# Nanobody substitutions against a Hymenobacter terrenus winged helix-turn-helix regulator

The nanobody covers a surface made of helices, a pair of strands and the loop that joins those strands into a wing. The target is a winged helix-turn-helix transcriptional regulator from Hymenobacter terrenus.

Target sequence: MQNNCPGITATLDLIKGKWKPLLMFYLSSGSRRFGELHRLLPNATQHMVATQLRELEHDGLVERRVYAEVPPRVEYSLTPRGESVRGLLEHIYHWSEQQNLPA

Starting nanobody: QVQLQESGGGLVQPGGSLRLSCAASGRTDDFDFYSWFRQAPGKEREFVATATWNGGRTFYADSVQGRFTVSRDNAKNTVYLQMNSLKPEDTAVYYCAIAPEPDTDTLPYYWGQGTQVTVSS

Backbone model:
Amino acid sequence: MQNNCPGITATLDLIKGKWKPLLMFYLSSGSRRFGELHRLLPNATQHMVATQLRELEHDGLVERRVYAEVPPRVEYSLTPRGESVRGLLEHIYHWSEQQNLPA
Amino acid sequence: QVQLQESGGGLVQPGGSLRLSCAASGRTDDFDFYSWFRQAPGKEREFVATATWNGGRTFYADSVQGRFTVSRDNAKNTVYLQMNSLKPEDTAVYYCAIAPEPDTDTLPYYWGQGTQVTVSS
């Protein structure tokens, strides 16, 4: 019998980050280029967006593809694991609307 | 944020070589591409070369493939364009850009001031 919830803690660690939930929501409609994602998050710096995309990629939630065009095109998309986590975020979003939590 | 300064341009004879430098001040890392573009008078700016920041992948326009090489010095946040076997059609102002994607339209989006390369006999 465990005295903690390591699976829940690990799950929360996957999505903690100021921009990760929004990045995953914006990727739910399909793949996007970095510039598109950054324009959707005007209050985030390039560095913050790039860093959190790399963390999402490292955690297996986002796939980064470099297409060998000239110049190359880079697209981000959700993995199957990323889609399942987005579903959890959707539930959190709906709950938060009911609570009117402060921003 | 990021500021870019190109240097190393000049006048060179056909067949000669030049090495352009682009010093980046400010923080660049992770997912960044470093890119070179050029613009000849009266023409649109065109892509020359790019590489991923980690150096794992490089991409070159057909017109420069085999003659130009991109590289960087991590310690100095400086990127280079080694240009060999220069031709008169390489004459242009050369610009560097550093961004998470080699895309001119979304400017992340620092173009340097440019450095002139002139190849003539």

Residues are numbered sequentially along each chain, with no antibody numbering scheme. In the starting design, CDR1 lies against the helix carrying target R54 and the strand carrying target R64. CDR2 and framework residue F47 meet the wing around target V66 to P72, and CDR3 reaches across target R33, F34, H38 and Q46.

Nothing here is measured in the lab: the structures are computed, and each effect is judged from a model's prediction of the interface. All substitutions are in the nanobody. Each design is built on, and compared with, the best design so far, called the template.

Design 1. E101R gives a large predicted loss. In the template, this CDR3 glutamate forms a salt bridge with target R33, hydrogen-bonds to the backbone of target F34 and rests against target V74. The arginine variant cannot be placed on the target with confidence, so its contacts are unknown. A likely cause is that the substitution removes a charge pair and brings a positive side chain to an arginine-rich surface. The template is unchanged.

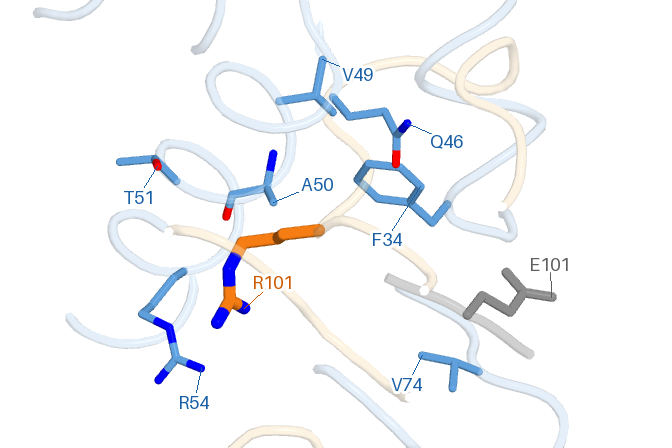
E101R overlaid on the template's pose near target F34, Q46, R54 and V74, with the old side chain in gray, the new one in orange and target residues in blue. In every panel, a dashed line is a polar contact in that particular model; some don't hold up in repeat predictions, and the text doesn't count them.

Design 2. D103P with Y109R underperforms badly in silico. Both positions are in CDR3, where D103 only grazes target R33, while Y109 hydrogen-bonds to target H38 and lies against target Q46. No reliable complex emerges for the variant. Proline could distort the loop, and the pair makes CDR3 more positive against a basic surface, but the two effects cannot be separated. Neither substitution is kept.

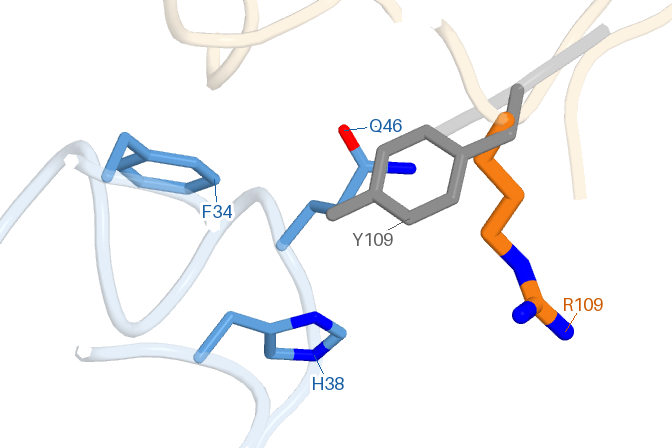
Y109R overlaid on the template's pose, with target F34, H38 and Q46.

Design 3. T104G with Y109Q is predicted to be advantageous. T104 in CDR3 has no stable contact, whereas G104 makes a backbone-to-backbone hydrogen bond with target P72 in the wing. Q109 gives up the bond to target H38, stays against target Q46 and bonds to the backbone of target H47. The whole nanobody also shifts. Its E101 leaves target R33, gains a salt bridge with target R64 and settles against target F34, while its P100 moves from target F34 to A50. Glycine may let the loop bend toward the wing, though neither substitution can be credited alone. This design becomes the template.

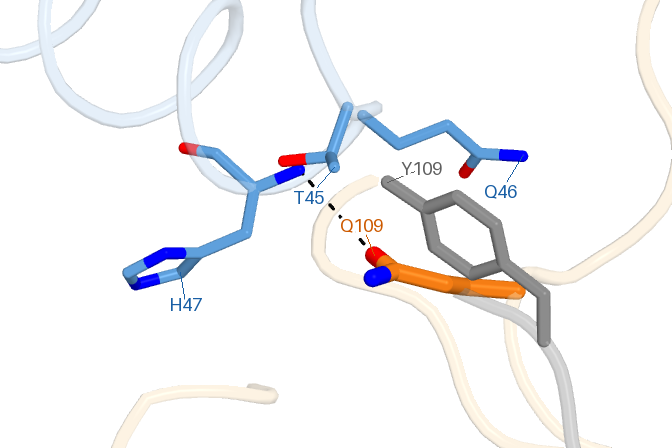
Y109Q with the previous nanobody overlaid on the new pose, beside target T45, Q46 and H47.

Design 4. F31Y leaves predicted affinity about level. In the shifted pose, this CDR1 phenylalanine lies against target H47, and the tyrosine lies against target R54 instead. Nanobody F59 also picks up a contact with target V66. An aromatic ring can stack on either histidine or arginine, so the change may simply trade one partner for a comparable one. The template keeps F31.

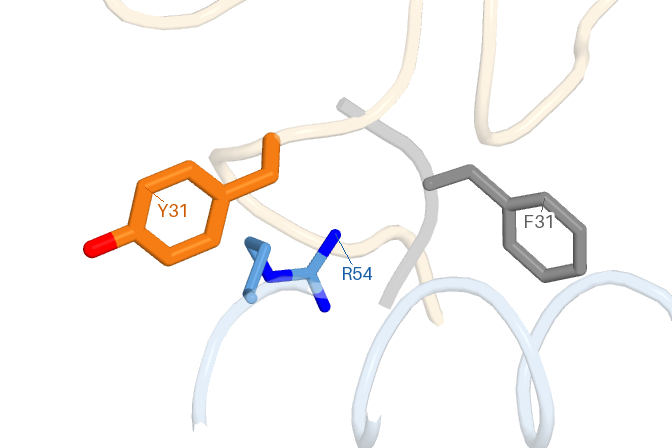
F31Y with the previous nanobody overlaid on the new pose, beside target R54.

Design 5. F33A produces a predicted gain. The CDR1 phenylalanine by now only brushes target R64, and the alanine has no lasting contact, so the differences appear elsewhere. Nanobody D32 gains a salt bridge with target R64, D30 gains a backbone hydrogen bond with target R54, and E101 comes against target Y76. Nanobody T50 loses its contact with target P72. Removing a bulky, little-used ring plausibly lets the neighboring acids approach the target's arginines. F33A is carried into the template.

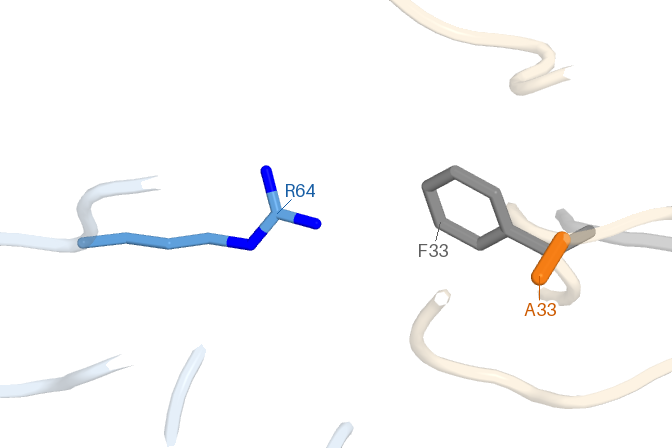
F33A beside target R64.

Design 6. With F31L and D105P, predicted affinity falls sharply. The leucine in CDR1 fails to keep the ring's contact with target H47. In CDR3, D105 has both a salt bridge and a backbone hydrogen bond with target R39, and proline loses both, keeping only the contact with target R33. Nanobody D103 also comes away from target R33, and a new bond from nanobody T106 to the backbone of target G35 evidently does not compensate. Either substitution could contribute to the loss, and both are dropped.

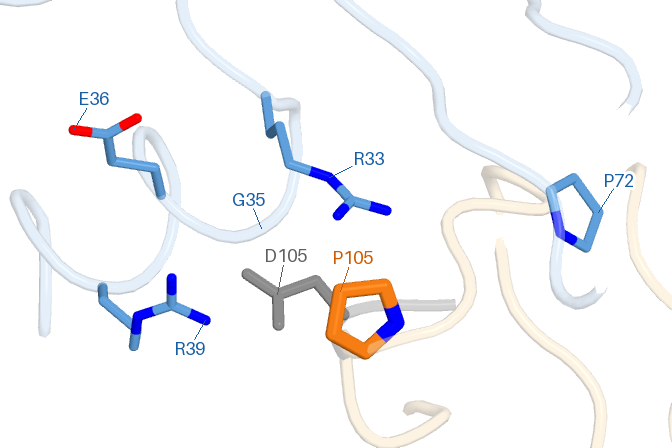
D105P among target R33, G35, E36, R39 and P72.

Design 7. D30L with E101K is predicted to be severely damaging. D30 in CDR1 hydrogen-bonds to target H47 and, through its backbone, to target R54. E101 sits against target F34 and Y76, with a hydrogen bond to Y76 and a salt bridge to target R64. The variant has no dependable pose. The result echoes design 1 and fits the idea that a positive charge at 101 is repelled, although the leucine may add to the damage. The template stands.

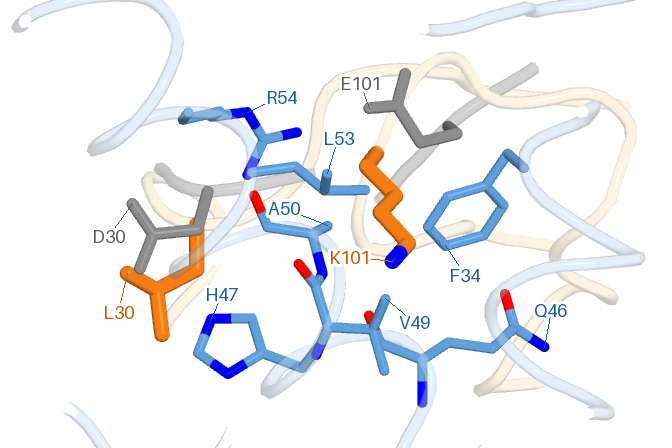
E101K and D30L overlaid on the template's pose, near target F34, H47, A50 and R54.

Design 8. D103E with T106E is predicted to be tolerated, with no clear change. In the current template, D103 is closely engaged: it lies against target R33, F34 and V74, forms a salt bridge with R33 and bonds to the backbone of target G35 and V74. Glutamate preserves all of this, which suggests room for either acid. Further along CDR3, E106 gives up the threonine's contact with target F34, stays against target G35 and hydrogen-bonds to target H38 and Q46. These added bonds bring no net benefit to the pair, and the template is retained.

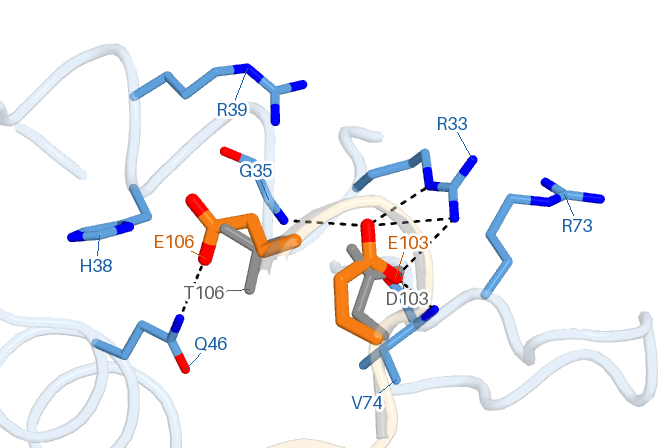
D103E and T106E with target R33, G35, H38, R39, Q46 and V74.

Design 9. D103W with D105T brings a large predicted loss. The pair removes the CDR3 acids that form salt bridges with target R33 and R39, and the variant's position on the target is too uncertain to read contacts from. Tryptophan may also be too large for the space beside target F34 and V74. Lost charge and added bulk cannot be told apart here, and the design is set aside.

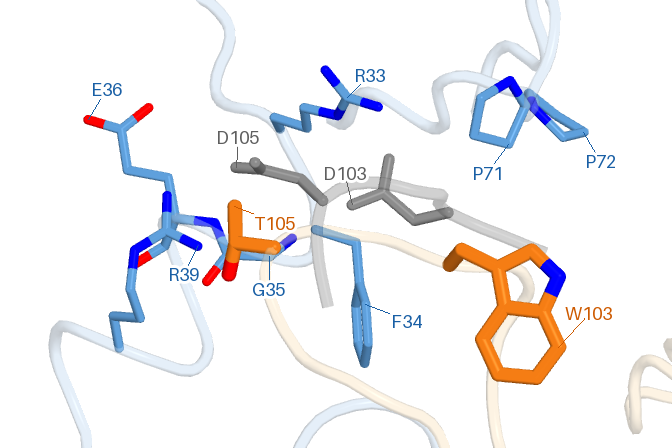
D103W and D105T overlaid on the template's pose, near target R33, F34, G35, R39 and P72.

Design 10. D103N alone makes predicted affinity fall steeply. Asparagine still touches target F34 and bonds to the backbone of target V74, but it loses the salt bridge with target R33 and the bond to the backbone of target G35. Nanobody D105 takes up a bond to G35 instead. Because asparagine is nearly the size of aspartate, while the longer glutamate is accommodated in design 8, the negative charge appears to be what matters most. D103 stays.

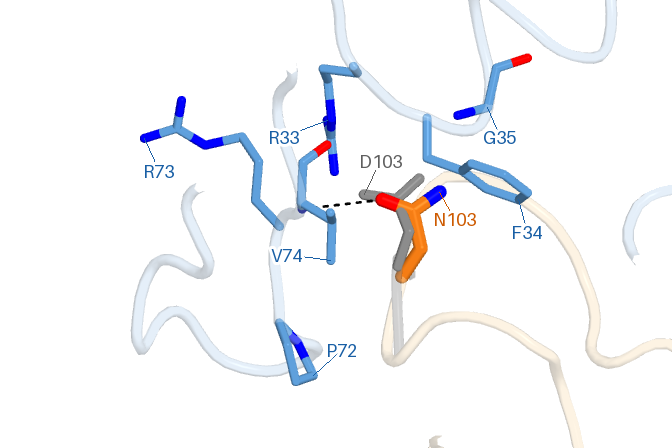
D103N with target R33, F34, G35, P72, R73 and V74.

Design 11. D30G with G104A strongly underperforms the template in silico. Glycine at 30 loses the hydrogen bonds with target H47 and R54, though nanobody D29 gains a backbone bond with H47. A104 keeps the backbone bond with target P72 and adds a contact with target P71, and nanobody E101 gains a salt bridge with target R54. These mixed changes do not explain so large a loss. One possibility is that alanine strains a turn that suits glycine. The pair is not carried forward.

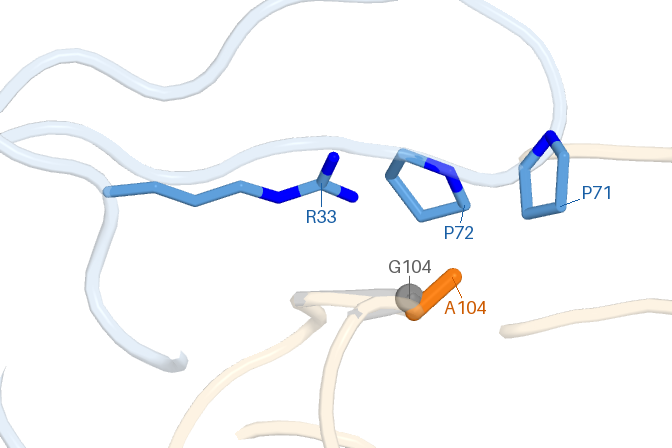
G104A beside target R33, P71 and P72.

Design 12. F59L is predicted to be damaging. This CDR2 residue lies against target A68 and P72 as either phenylalanine or leucine, and the variant even adds contacts from nanobody T50 to target P72 and from nanobody R57 to target V66. The contacts alone give no reason for the loss. A flat ring may cover the wing's alanine and proline better than a smaller, branched side chain does. The template keeps F59.

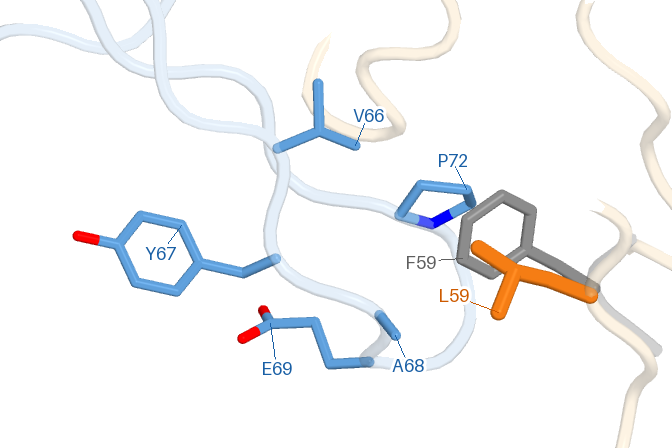
F59L against target V66, Y67, A68, E69 and P72.

Design 13. T106S is neutral in silico. The CDR3 threonine rests against target F34 and G35, while serine makes only glancing contact with these and with target Q46. Together with design 8, this suggests that the threonine's methyl group contributes little and that the position accepts polar side chains of different sizes. The template does not change.

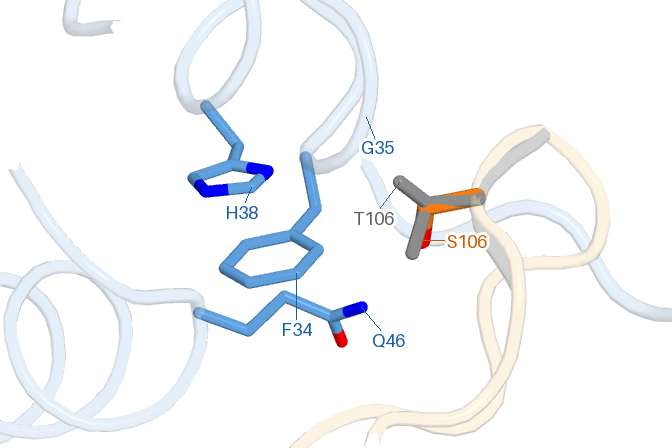
T106S near target F34, G35, H38 and Q46.

Design 14. R57S with Q109D gives neither a predicted gain nor a loss. In CDR2, serine loses the arginine's hydrogen bond to the backbone of target V66. In CDR3, D109 exchanges the bond to the backbone of target H47 for one with target Q46, and nanobody T106 also gains a bond to Q46. Both substitutions may be harmless, or a cost at one may cancel a benefit at the other. The template is retained.

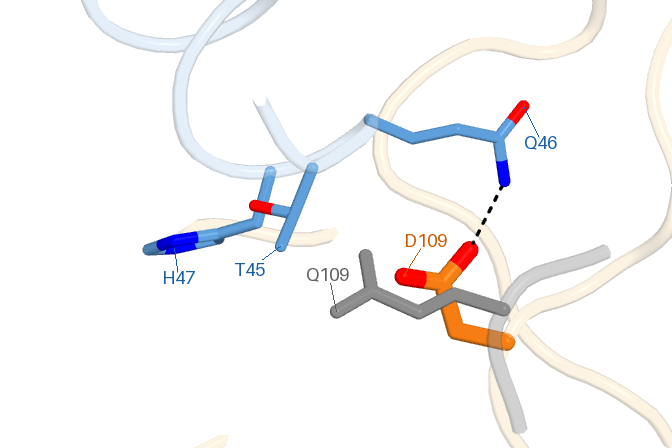
Q109D beside target T45, Q46 and H47.

Design 15. D105N lowers predicted affinity. Asparagine stays against target R33 but loses the salt bridge and backbone hydrogen bond with target R39. Nanobody P100 also comes away from target A50, and E101 no longer lies against target Y76. The acid at 105 therefore seems to help seat CDR3, and its removal may account for part of the losses in designs 6 and 9. The penalty is smaller than for the same substitution at 103. D105 stays.

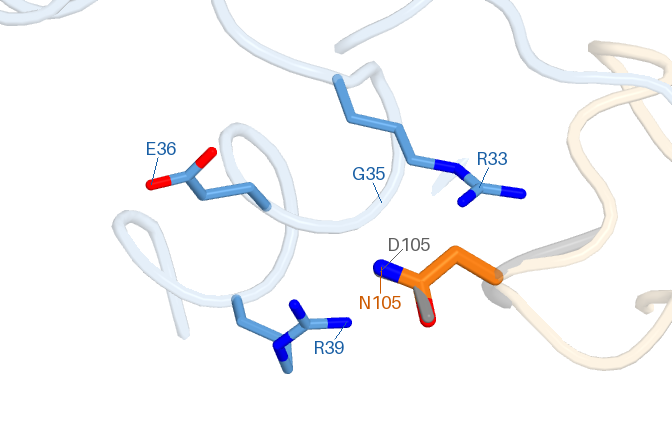
D105N with target R33, G35, E36 and R39.

Design 16. D30G with Q109D outperforms the template in silico. G30 only skims target H47, but nanobody D29 makes a backbone hydrogen bond with that histidine, as in design 11. D109 bonds to target Q46, as in design 14, and nanobody R57 and F59 both come against target V66. Neither substitution is tested alone, so the gain belongs to the pair. The result does suggest that G104A is the more likely source of the loss in design 11. This design becomes the template.

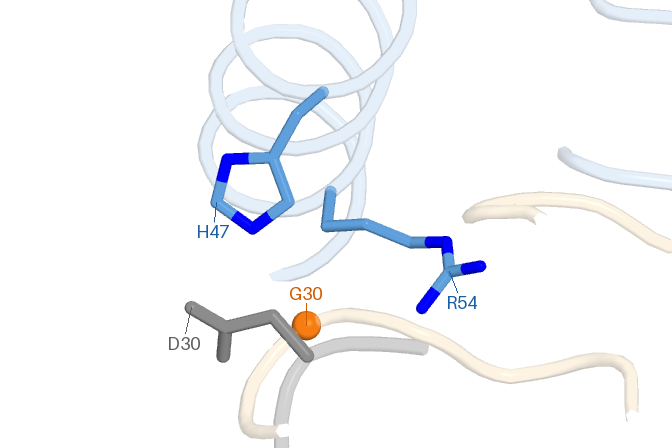
D30G beside target H47 and R54.

Design 16 is the best overall and differs from the starting nanobody by D30G, F33A, T104G and Y109D. It is predicted to bind far better than the start, although confidence in its modelled interface is only moderate.

Final nanobody: QVQLQESGGGLVQPGGSLRLSCAASGRTDGFDAYSWFRQAPGKEREFVATATWNGGRTFYADSVQGRFTVSRDNAKNTVYLQMNSLKPEDTAVYYCAIAPEPDGDTLPDYWGQGTQVTVSS

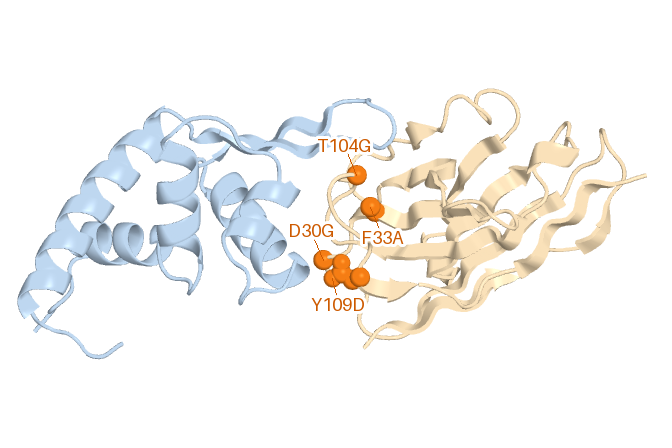
The final complex, with the target in pale blue, the nanobody in pale orange and the side chains that differ from the start as orange spheres.

Above all, the predictions favor an acidic CDR3 that matches the target's arginines. In the final model, nanobody E101 pairs with target R54 and R64, D103 with target R33, and D105 with target R39. Glutamate appears acceptable at 103, but a neutral amide is unfavorable at both 103 and 105. Glycine is the favored residue at 104, where the backbone bonds to target P72, though the evidence comes from paired substitutions. Positions 106 and 109 meet target Q46 and accept several polar side chains, with aspartate at 109 in the best design.

Outside CDR3, the predictions favor phenylalanine at 59, which covers the wing along with nanobody F47 and R57. In CDR1 they favor a small side chain at 33, which appears to let D32 reach target R64, and either phenylalanine or tyrosine serves at 31. The changes to avoid are a positive charge at 101, loss of the acid at 103 or 105, and leucine at 59. Proline at 103 or 105, alanine at 104, arginine at 109 and leucine at 30 or 31 are also suspect, although each appears only alongside another substitution.